What does this site ask of a binder? It asks for two kinds of chemistry side by side. The target, Immunity MXAN-0049 protein domain-containing protein from Microscilla marina, offers greasy and aromatic surface flanked by many acidic side chains, with a few basic ones among them. A binder needs apolar groups to cover the first and positive or polar groups to answer the second, without burying a charge that has no partner. The structures and binding outcomes described here all come from a structure prediction model; none is a laboratory measurement.

Target sequence: MTNMKQEYFVLNETFVDDEIYIKNDGMNETERETVVEGKIIQRPQDVYEFYYAKKTLKDFVTSEVTTHVVSEKFKAVLDKIGVSGVAFYPAKLMRTPRSKKSFDNYFMMVVESVSAFDYKNSTYTGIEEENYIGTVQKLEVNASKIEGKHIIRLEELLFPIIITQELKEALEQAQVTGTEYMPINNFHFPVY

Starting binder sequence: MSEAEILEEIIELFYRFLKSKGKDKKEAKKKAKKLLKEAADNKNFSPQYKRVIRRLYAFFENK

This is the structural model for those sequences.
């Protein structure tokens, strides 16, 4: 074999009891759609406000679908590696709208989407010509389309964040909380 | 209809919402919210499906 195969993982938030997500991000509808599609917000707010329901706040948290909020510790891992294709927007996490207690060292993280879903080698339901994927039983990504990237989302399948083994190991070494890692070949959509 | 079939329909509406404008976008949103609420109230859905349902519902409920 002339090329080594990169092992990829789906990055997910730990699912602990009834913890759903942090609530009420300050994004408007256009910003929400931009973030969902893995695109850069052109005129971002100075700070995005979120509300958390739990006493313990992890390093990697989700709000609504595909909205991720990360600690400064998480961001520092990505910064040290020098990952591309990620934007960080200042975030403030509060217990209530009028609470004095807040965490100002968090960021809304947007992972840019790339067109790298491998229709030929993946097992899925849907219609390629309509850019629609309903379920996935075997996810394959086109490695040539993501060469040099450590973290991506897919334009064709917006839900999972896909990372390299190197990034996974760095996050584990830093002991970031709130993350789970699934080998990409164990991924099933829409339940993962 | 199985939970998987219902969730697949919701996901199709979600993509239609993102790709559409005007009345088609509003209709896709309305249909998706209805199915999401019904799925959230369905006691036979597994916790894993409800996790996805709740996250999608929150996306449509924020204004």
């Amino acid at each position: 074999m002339t090329n080594m195969k990169q092992e990829y993982f789906v990055l997910n938030e730990t699912f602990v009891d009834d913890e759903i997500y942090i609530k009420n991000d300050g994004m408007n509808e256009t910003e929400r759609e931009t973030v969902v599609e893995g695109k850069i917000i052109q005129r971002p707010q100075d700070v995005y406000e979120f509300y958390y329901a739990k006493k313990t706040l992890k390093d990697f948290v989700t709000s609504e679908v595909t909205t991720h909020v990360v600690s400064e510790k998480f961001k520092a891992v990505l910064d040290k590696i020098g990952v591309s294709g990620v934007a960080f927007y200042p975030a403030k996490l509060m217990r209530t709208p009028r609470s004095k207690k807040s965490f100002d060292n968090y960021f809304m993280m947007v992972v840019e989407s790339v067109s790298a879903f491998d229709y030929k080698n993946s097992t899925y339901t849907g219609i390629e010509e309509e850019n629609y994927i309903g379920t996935v039983q075997k996810l394959e990504v086109n490695a040539s389309k993501i060469e040099g990237k450590h973290i991506i989302r897919l334009e064709e399948l917006l839900f999972p964040i896909i990372i390299t083994q190197e990034l996974k190991e760095a996050l584990e070494q830093a002991q970031v909380t709130g993350t789970e890692y699934m080998p990409i070949n164990n991924f099933h959509f829409p339940v993962y | 209809m199985s939970e998987a079939e219902i969730l697949e329909e919701i996901i199709e509406l979600f993509y239609r919402f993102l790709k559409s404008k005007g009345k088609d976008k509003k209709e896709a949103k309305k249909k998706a919210k209805k199915l999401l609420k019904e799925a959230a109230d369905n006691k036979n859905f597994s916790p894993q499906y409800k996790r996805v349902i709740r996250r999608l519902y929150a996306f449509f409920e924020n204004k």

How does the starting design meet the site? It is a small three-helix protein that uses mainly helices 1 and 3. In the model, binder residues L7, I11, F14, L56 and F59 cover target residues such as P190, F159, V65 and V36, while binder R51 and R55 reach target E13. This design is the first incumbent.

### Variant 1: positions 19 and 51

What happens with K to L at position 19, in helix 1, and R to F at position 51, in helix 3?

Result: The pair is predicted to be highly damaging, and the incumbent stays. K19 had hydrogen-bonded to the backbone of target E130 and N131, and R51 to N12 and the backbone of E13. The model finds no reliable placement for the variant, so new contacts cannot be read. A likely reason is that two apolar side chains cannot replace those polar links.

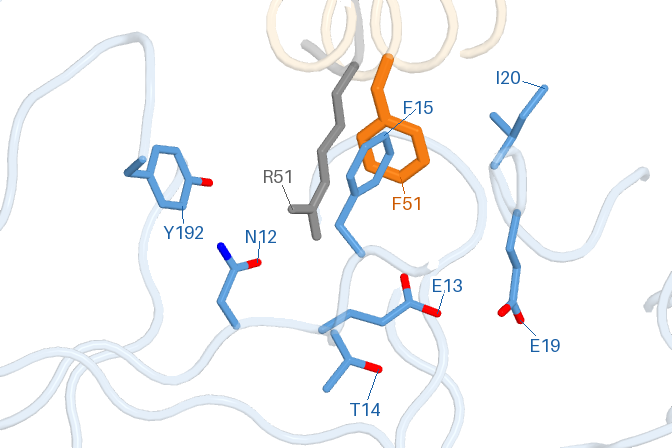
Close-up of R to F at binder position 51, old side chain gray and new one orange, laid onto the earlier design's pose, with target residues N12, E13, T14, F15, E19, I20 and Y192 in blue. The close-ups each come from a single predicted structure, whose polar contacts are dashed; the text goes by what most predictions agree on, which may be fewer bonds.

### Variant 2: positions 15 and 55

What do Y to H at position 15, in helix 1, and R to K at position 55, in helix 3, do together?

Result: The modelled interface improves, and H15 and K55 both carry forward in the new incumbent. Y15 had touched target L158 and hydrogen-bonded to its backbone; H15 lies against Y132 instead. K55 gives up the salt bridge R55 had with E13, keeps T62 and V65, and adds Y21. These contacts do not clearly explain the gain, and neither substitution can claim it alone.

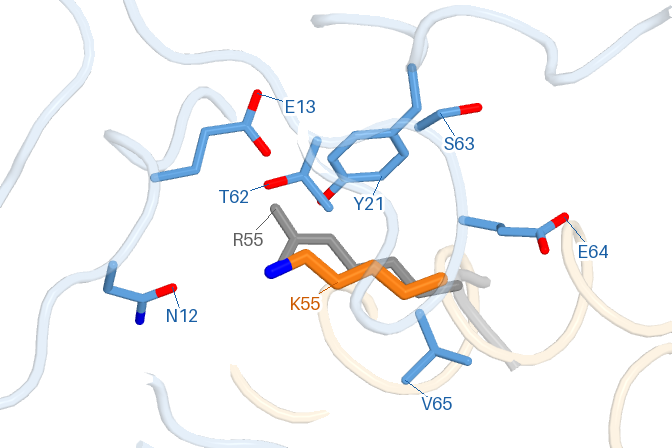
Close-up of R to K at binder position 55, with target residues N12, E13, Y21, T62, S63, E64 and V65.

### Variant 3: positions 12 and 54

Can helix 1 take E to K at position 12 while helix 3 takes R to I at position 54?

Result: Predicted affinity is essentially unchanged, so the incumbent stays. K12 still rests on target Y132, as E12 did. R54 had no steady partner, whereas I54 now meets F15 and I20. Elsewhere I11 loses F159 and L18 loses V36, which may offset the new apolar contact.

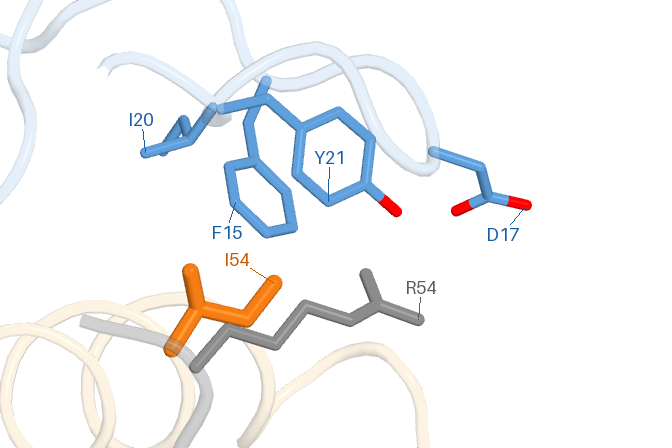
Close-up of R to I at binder position 54, with target residues F15, D17, I20 and Y21.

### Variant 4: positions 51 and 55

How does helix 3 fare with R to Y at position 51 and K to L at position 55?

Result: The variant underperforms the incumbent in silico by a wide margin and is dropped. Y51 keeps target F15 but loses the hydrogen bonds to N12 and the backbone of E13. L55 still touches T62 and V65, and adds E64, but no longer reaches Y21. The likely cost is positive charge removed from an acidic area, though the pair cannot be separated.

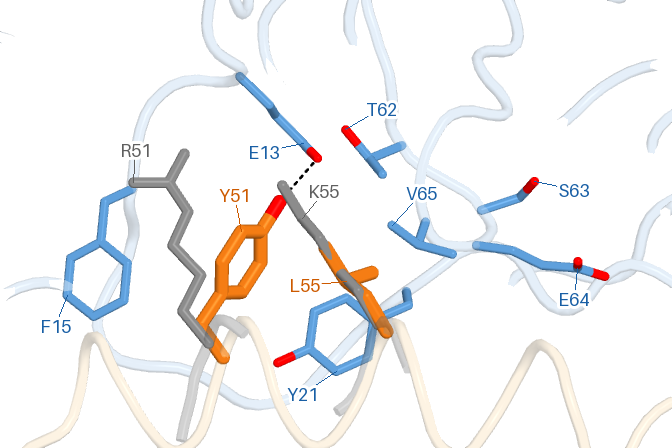
Close-up of R to Y at binder position 51 and K to L at position 55, with target residues E13, F15, Y21, T62, S63, E64 and V65.

### Variant 5: positions 62 and 63

What if the end of the binder changes, with N to K at position 62 and K to Y at position 63?

Result: The two are predicted to be tolerated, with no real gain or loss, and the incumbent is kept. K62 forms a salt bridge with target E64 but sits near the like charge of R32. Y63 covers R32 and V36, where K63 had offered only a backbone hydrogen bond to R32. The favorable and unfavorable charges around K62 may roughly cancel.

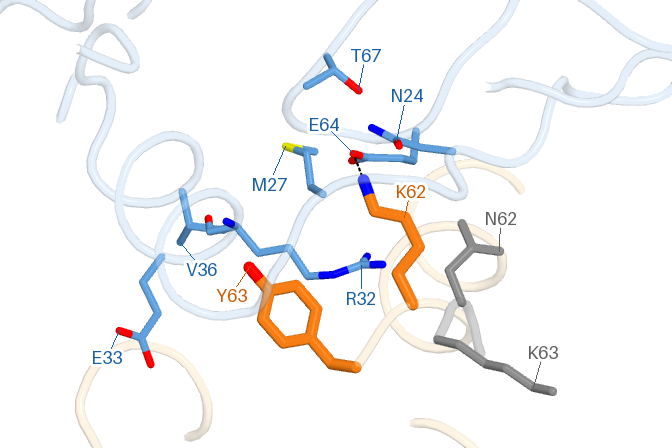
Close-up of N to K at binder position 62 and K to Y at position 63, with target residues N24, M27, R32, E33, V36, E64 and T67.

### Variant 6: positions 8 and 59

Do E to D at position 8, in helix 1, and F to V at position 59, in helix 3, suit the site?

Result: Together they are predicted to impair binding, and the incumbent stays. F59 had spread over target R32, V36, E64 and V65; V59 reaches only V36 and T66. D8 makes just weak contacts around Y132 and T135. The smaller side chain at 59 probably covers less apolar surface, but D8 may share the blame.

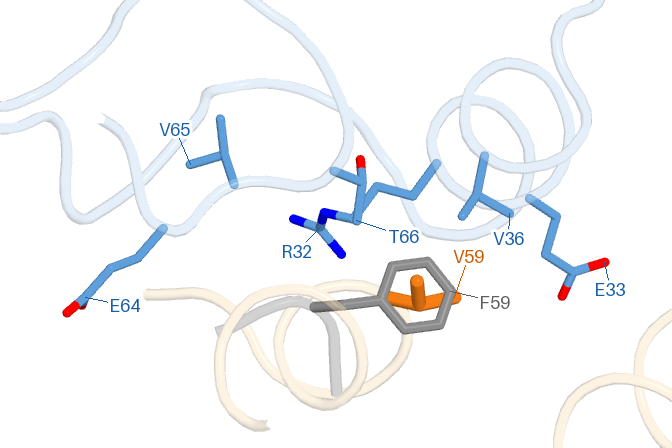
Close-up of F to V at binder position 59, with target residues R32, E33, V36, E64, V65 and T66.

### Variant 7: positions 11 and 14

What follows from I to T at position 11 and F to I at position 14, both in helix 1?

Result: The modelled interface deteriorates severely, so neither substitution is retained. I11 had covered target F159, F189 and P190, while F14 had met V36, V65 and F159. The model no longer places the binder with any confidence. Losing apolar bulk at neighboring points is a plausible cause, but the two effects cannot be told apart.

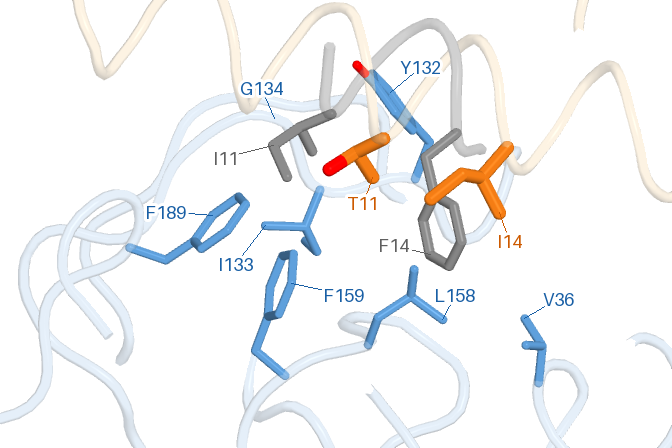
Close-up of I to T at binder position 11 and F to I at position 14, with target residues V36, Y132, I133, G134, L158, F159 and F189.

### Variant 8: positions 59 and 63

Can L stand in for F at position 59 while N replaces K at position 63?

Result: Predicted affinity is far lower, and the incumbent remains. L59 has only a faint contact with target V36, in place of the broad cover F59 gave. N63 touches R32 through its side chain, but K63's backbone hydrogen bond there is gone. L is apolar yet lacks the aromatic ring, which may be what this spot needs.

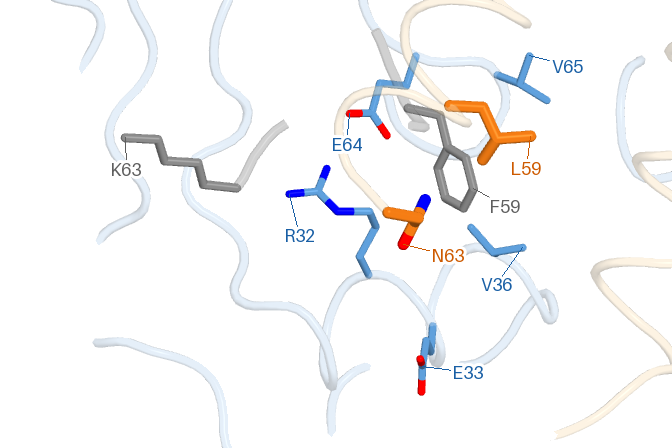
Close-up of F to L at binder position 59 and K to N at position 63, with target residues R32, E33, V36, E64 and V65.

### Variant 9: positions 29 and 62

What is the effect of K to D at position 29, in helix 2, with N to L at position 62, in helix 3?

Result: In silico, this variant and the incumbent are nearly level, so the incumbent holds. D29 loses the salt bridge K29 had with target E29, and L62 loses N62's links to R32 and E64. Meanwhile R51 gains salt bridges with E13 and E180, which may compensate.

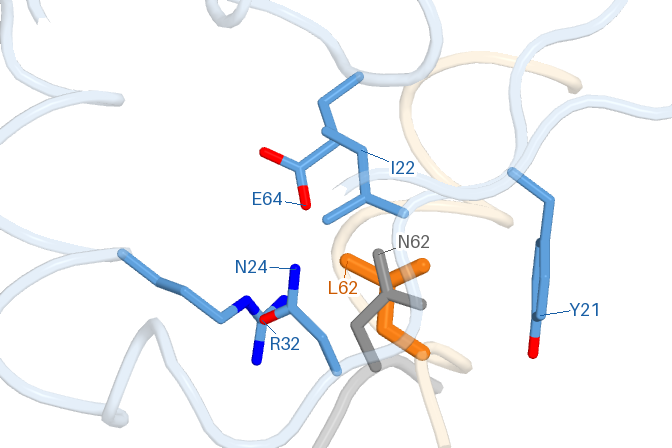
Close-up of N to L at binder position 62, with target residues Y21, I22, N24, R32 and E64.

### Variant 10: positions 51 and 56

How does the model treat R to F at position 51 alongside L to V at position 56, both in helix 3?

Result: It predicts much weaker binding, and the incumbent stays in place. F51 still meets target F15 but has none of R51's hydrogen bonds to N12 and the backbone of E13. V56 keeps F159 and loses V65. An aromatic ring cannot answer an acidic neighbor as R does, although the shorter V56 may add to the loss.

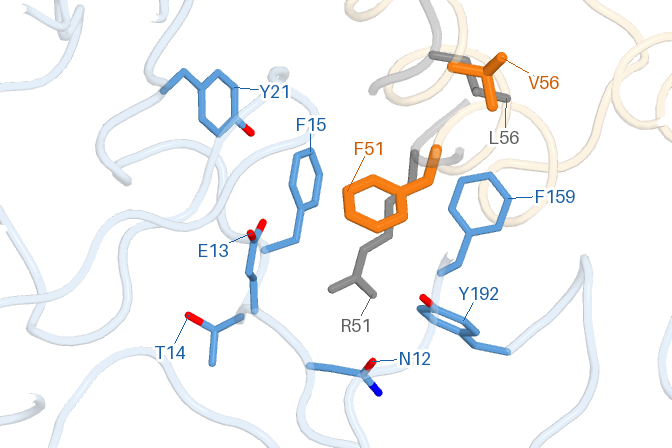
Close-up of R to F at binder position 51 and L to V at position 56, with target residues N12, E13, T14, F15, Y21, F159 and Y192.

### Variant 11: positions 18 and 54

What do L to Q at position 18, in helix 1, and R to K at position 54, in helix 3, bring?

Result: The pair is predicted to be damaging, so the incumbent is unchanged. L18 had covered target V36, while Q18 makes only marginal contact there. K54 gains F15. A polar side chain facing apolar V36 is a reasonable suspect, but this variant alone does not prove it.

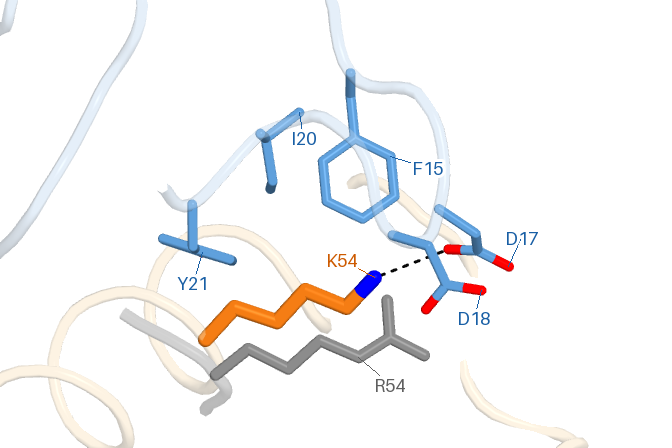
Close-up of R to K at binder position 54, with target residues F15, D17, D18, I20 and Y21.

### Variant 12: positions 12 and 54

Does the same R to K at position 54 behave differently beside E to M at position 12?

Result: Here the prediction is a near tie, and the incumbent stays. M12 still lies on target Y132, and K54, like R54, has no lasting partner. Since K54 is tolerated in this setting, L18 to Q looks the likelier source of the previous variant's loss.

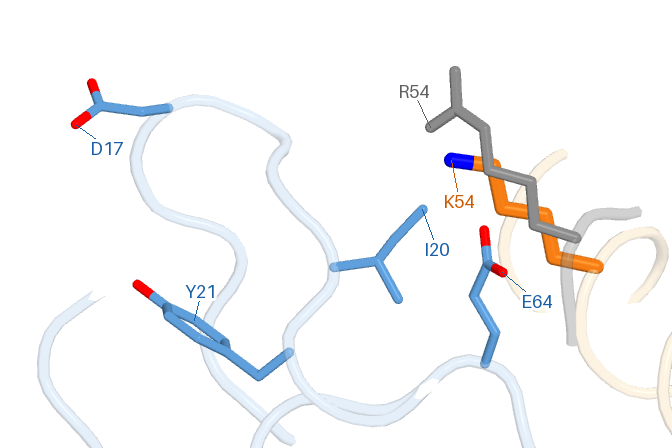
Close-up of R to K at binder position 54, with target residues D17, I20, Y21 and E64.

### Variant 13: positions 51 and 55

What if helix 3 carries R to S at position 51 and K to I at position 55?

Result: The variant falls far behind the incumbent in predicted binding and is set aside. S51 makes little more than a glancing contact with target Y21, losing N12, E13 and F15. I55 keeps Y21 and gains T66, but leaves T62 and V65. S is probably too short to do R's work, while I55 also removes a charge.

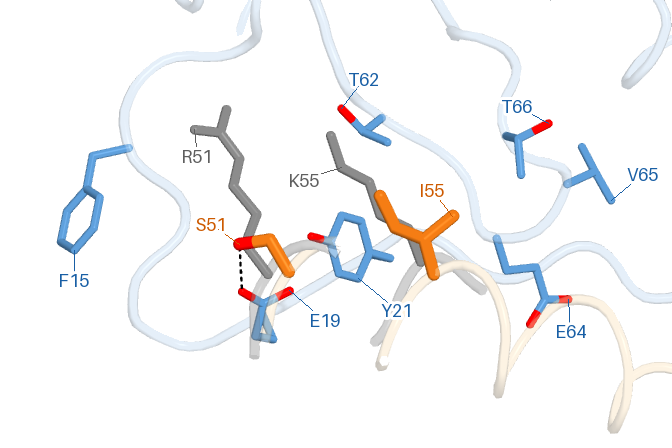
Close-up of R to S at binder position 51 and K to I at position 55, with target residues F15, E19, Y21, T62, E64, V65 and T66.

### Variant 14: positions 58 and 59

Can helix 3 accept A to D at position 58 and F to D at position 59?

Result: The double substitution is predicted to be severely damaging, and the incumbent survives. A58 had touched target E64, and F59 had covered R32, V36, E64 and V65. The variant has no dependable modelled pose. Adding negative charge near E64 and against apolar V36 and V65 is the likely problem.

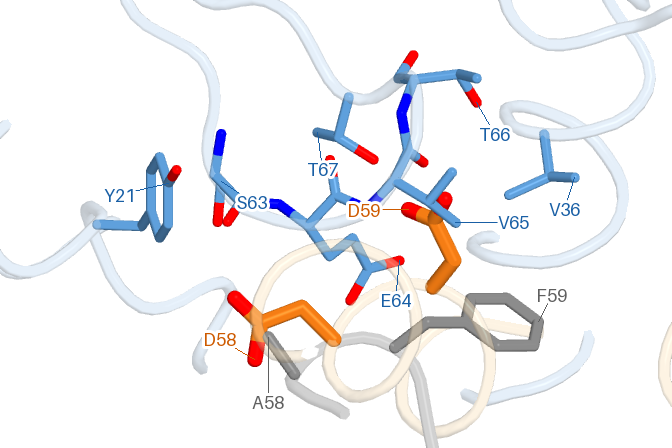
Close-up of A to D at binder position 58 and F to D at position 59, laid onto the earlier design's pose, with target residues Y21, V36, S63, E64, V65, T66 and T67.

### Variant 15: positions 46 and 63

How do S to N at position 46, in a loop, and K to Y at position 63, at the chain's end, perform together?

Result: They outperform the incumbent in silico, and N46 and Y63 are both carried forward. Neither S46 nor N46 has a steady target contact. Y63 covers target R32 and V36, and K50 gains a salt bridge with D17. The aromatic Y63 may help, but it made the same contacts beside K62 without a gain, so the credit stays shared.

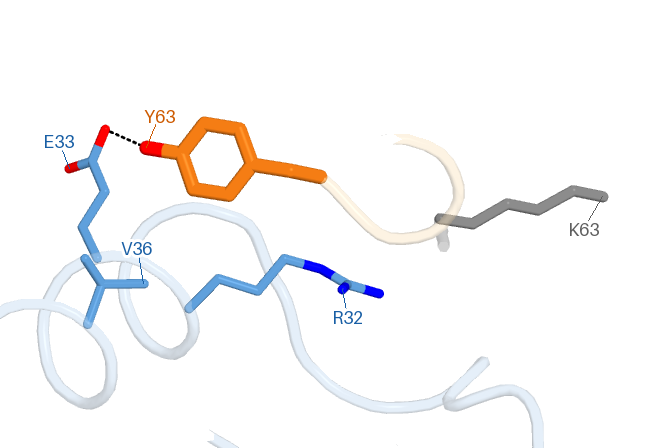
Close-up of K to Y at binder position 63, the old binder laid onto the new pose, with target residues R32, E33 and V36.

### The best design

Which design finishes ahead? It is the starting design with H15, N46, K55 and Y63, and its predicted binding is far better than the start's. In its modelled interface, R51 forms salt bridges with target E13 and E180, and K55 forms one with E13.

Final binder sequence: MSEAEILEEIIELFHRFLKSKGKDKKEAKKKAKKLLKEAADNKNFNPQYKRVIRKLYAFFENY

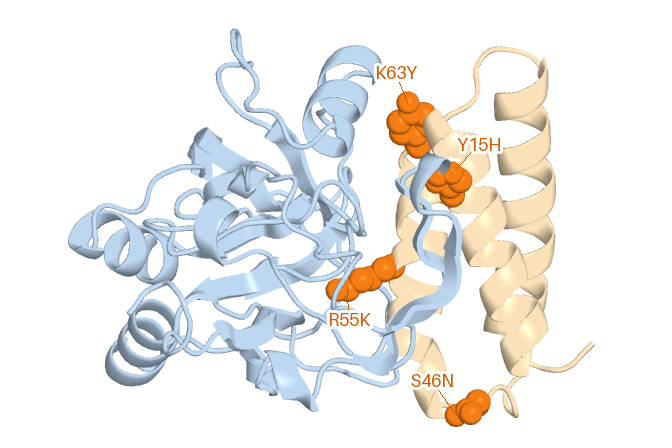
The whole final complex, target pale blue and binder pale orange, with the side chains that differ from the start shown as orange spheres.

### What this target wants from a binder

Where does the interface rest? The predictions favor an aromatic F at position 59, over target V36 and V65: V, L and D all lose there, though each arrives with a partner. They also favor apolar side chains at 11 and 14, tested only as a pair, and probably at 18.

Where is charge needed? R at 51 is the most consistent signal. F, Y and S all do far worse, always in company, and none replaces its polar links near E13. At 55, K belongs to the best design, while L and I appear only in variants that also lose R51.

Where is there freedom? Position 12 accepts K or M, 54 accepts I or K, and 62 accepts K or L, all with little predicted change. Y at 63 ranges from neutral to favorable, depending on its partner.

What should be avoided? The predictions argue against trimming or charging the apolar face, adding acid near E64, and trading R51 for an uncharged side chain.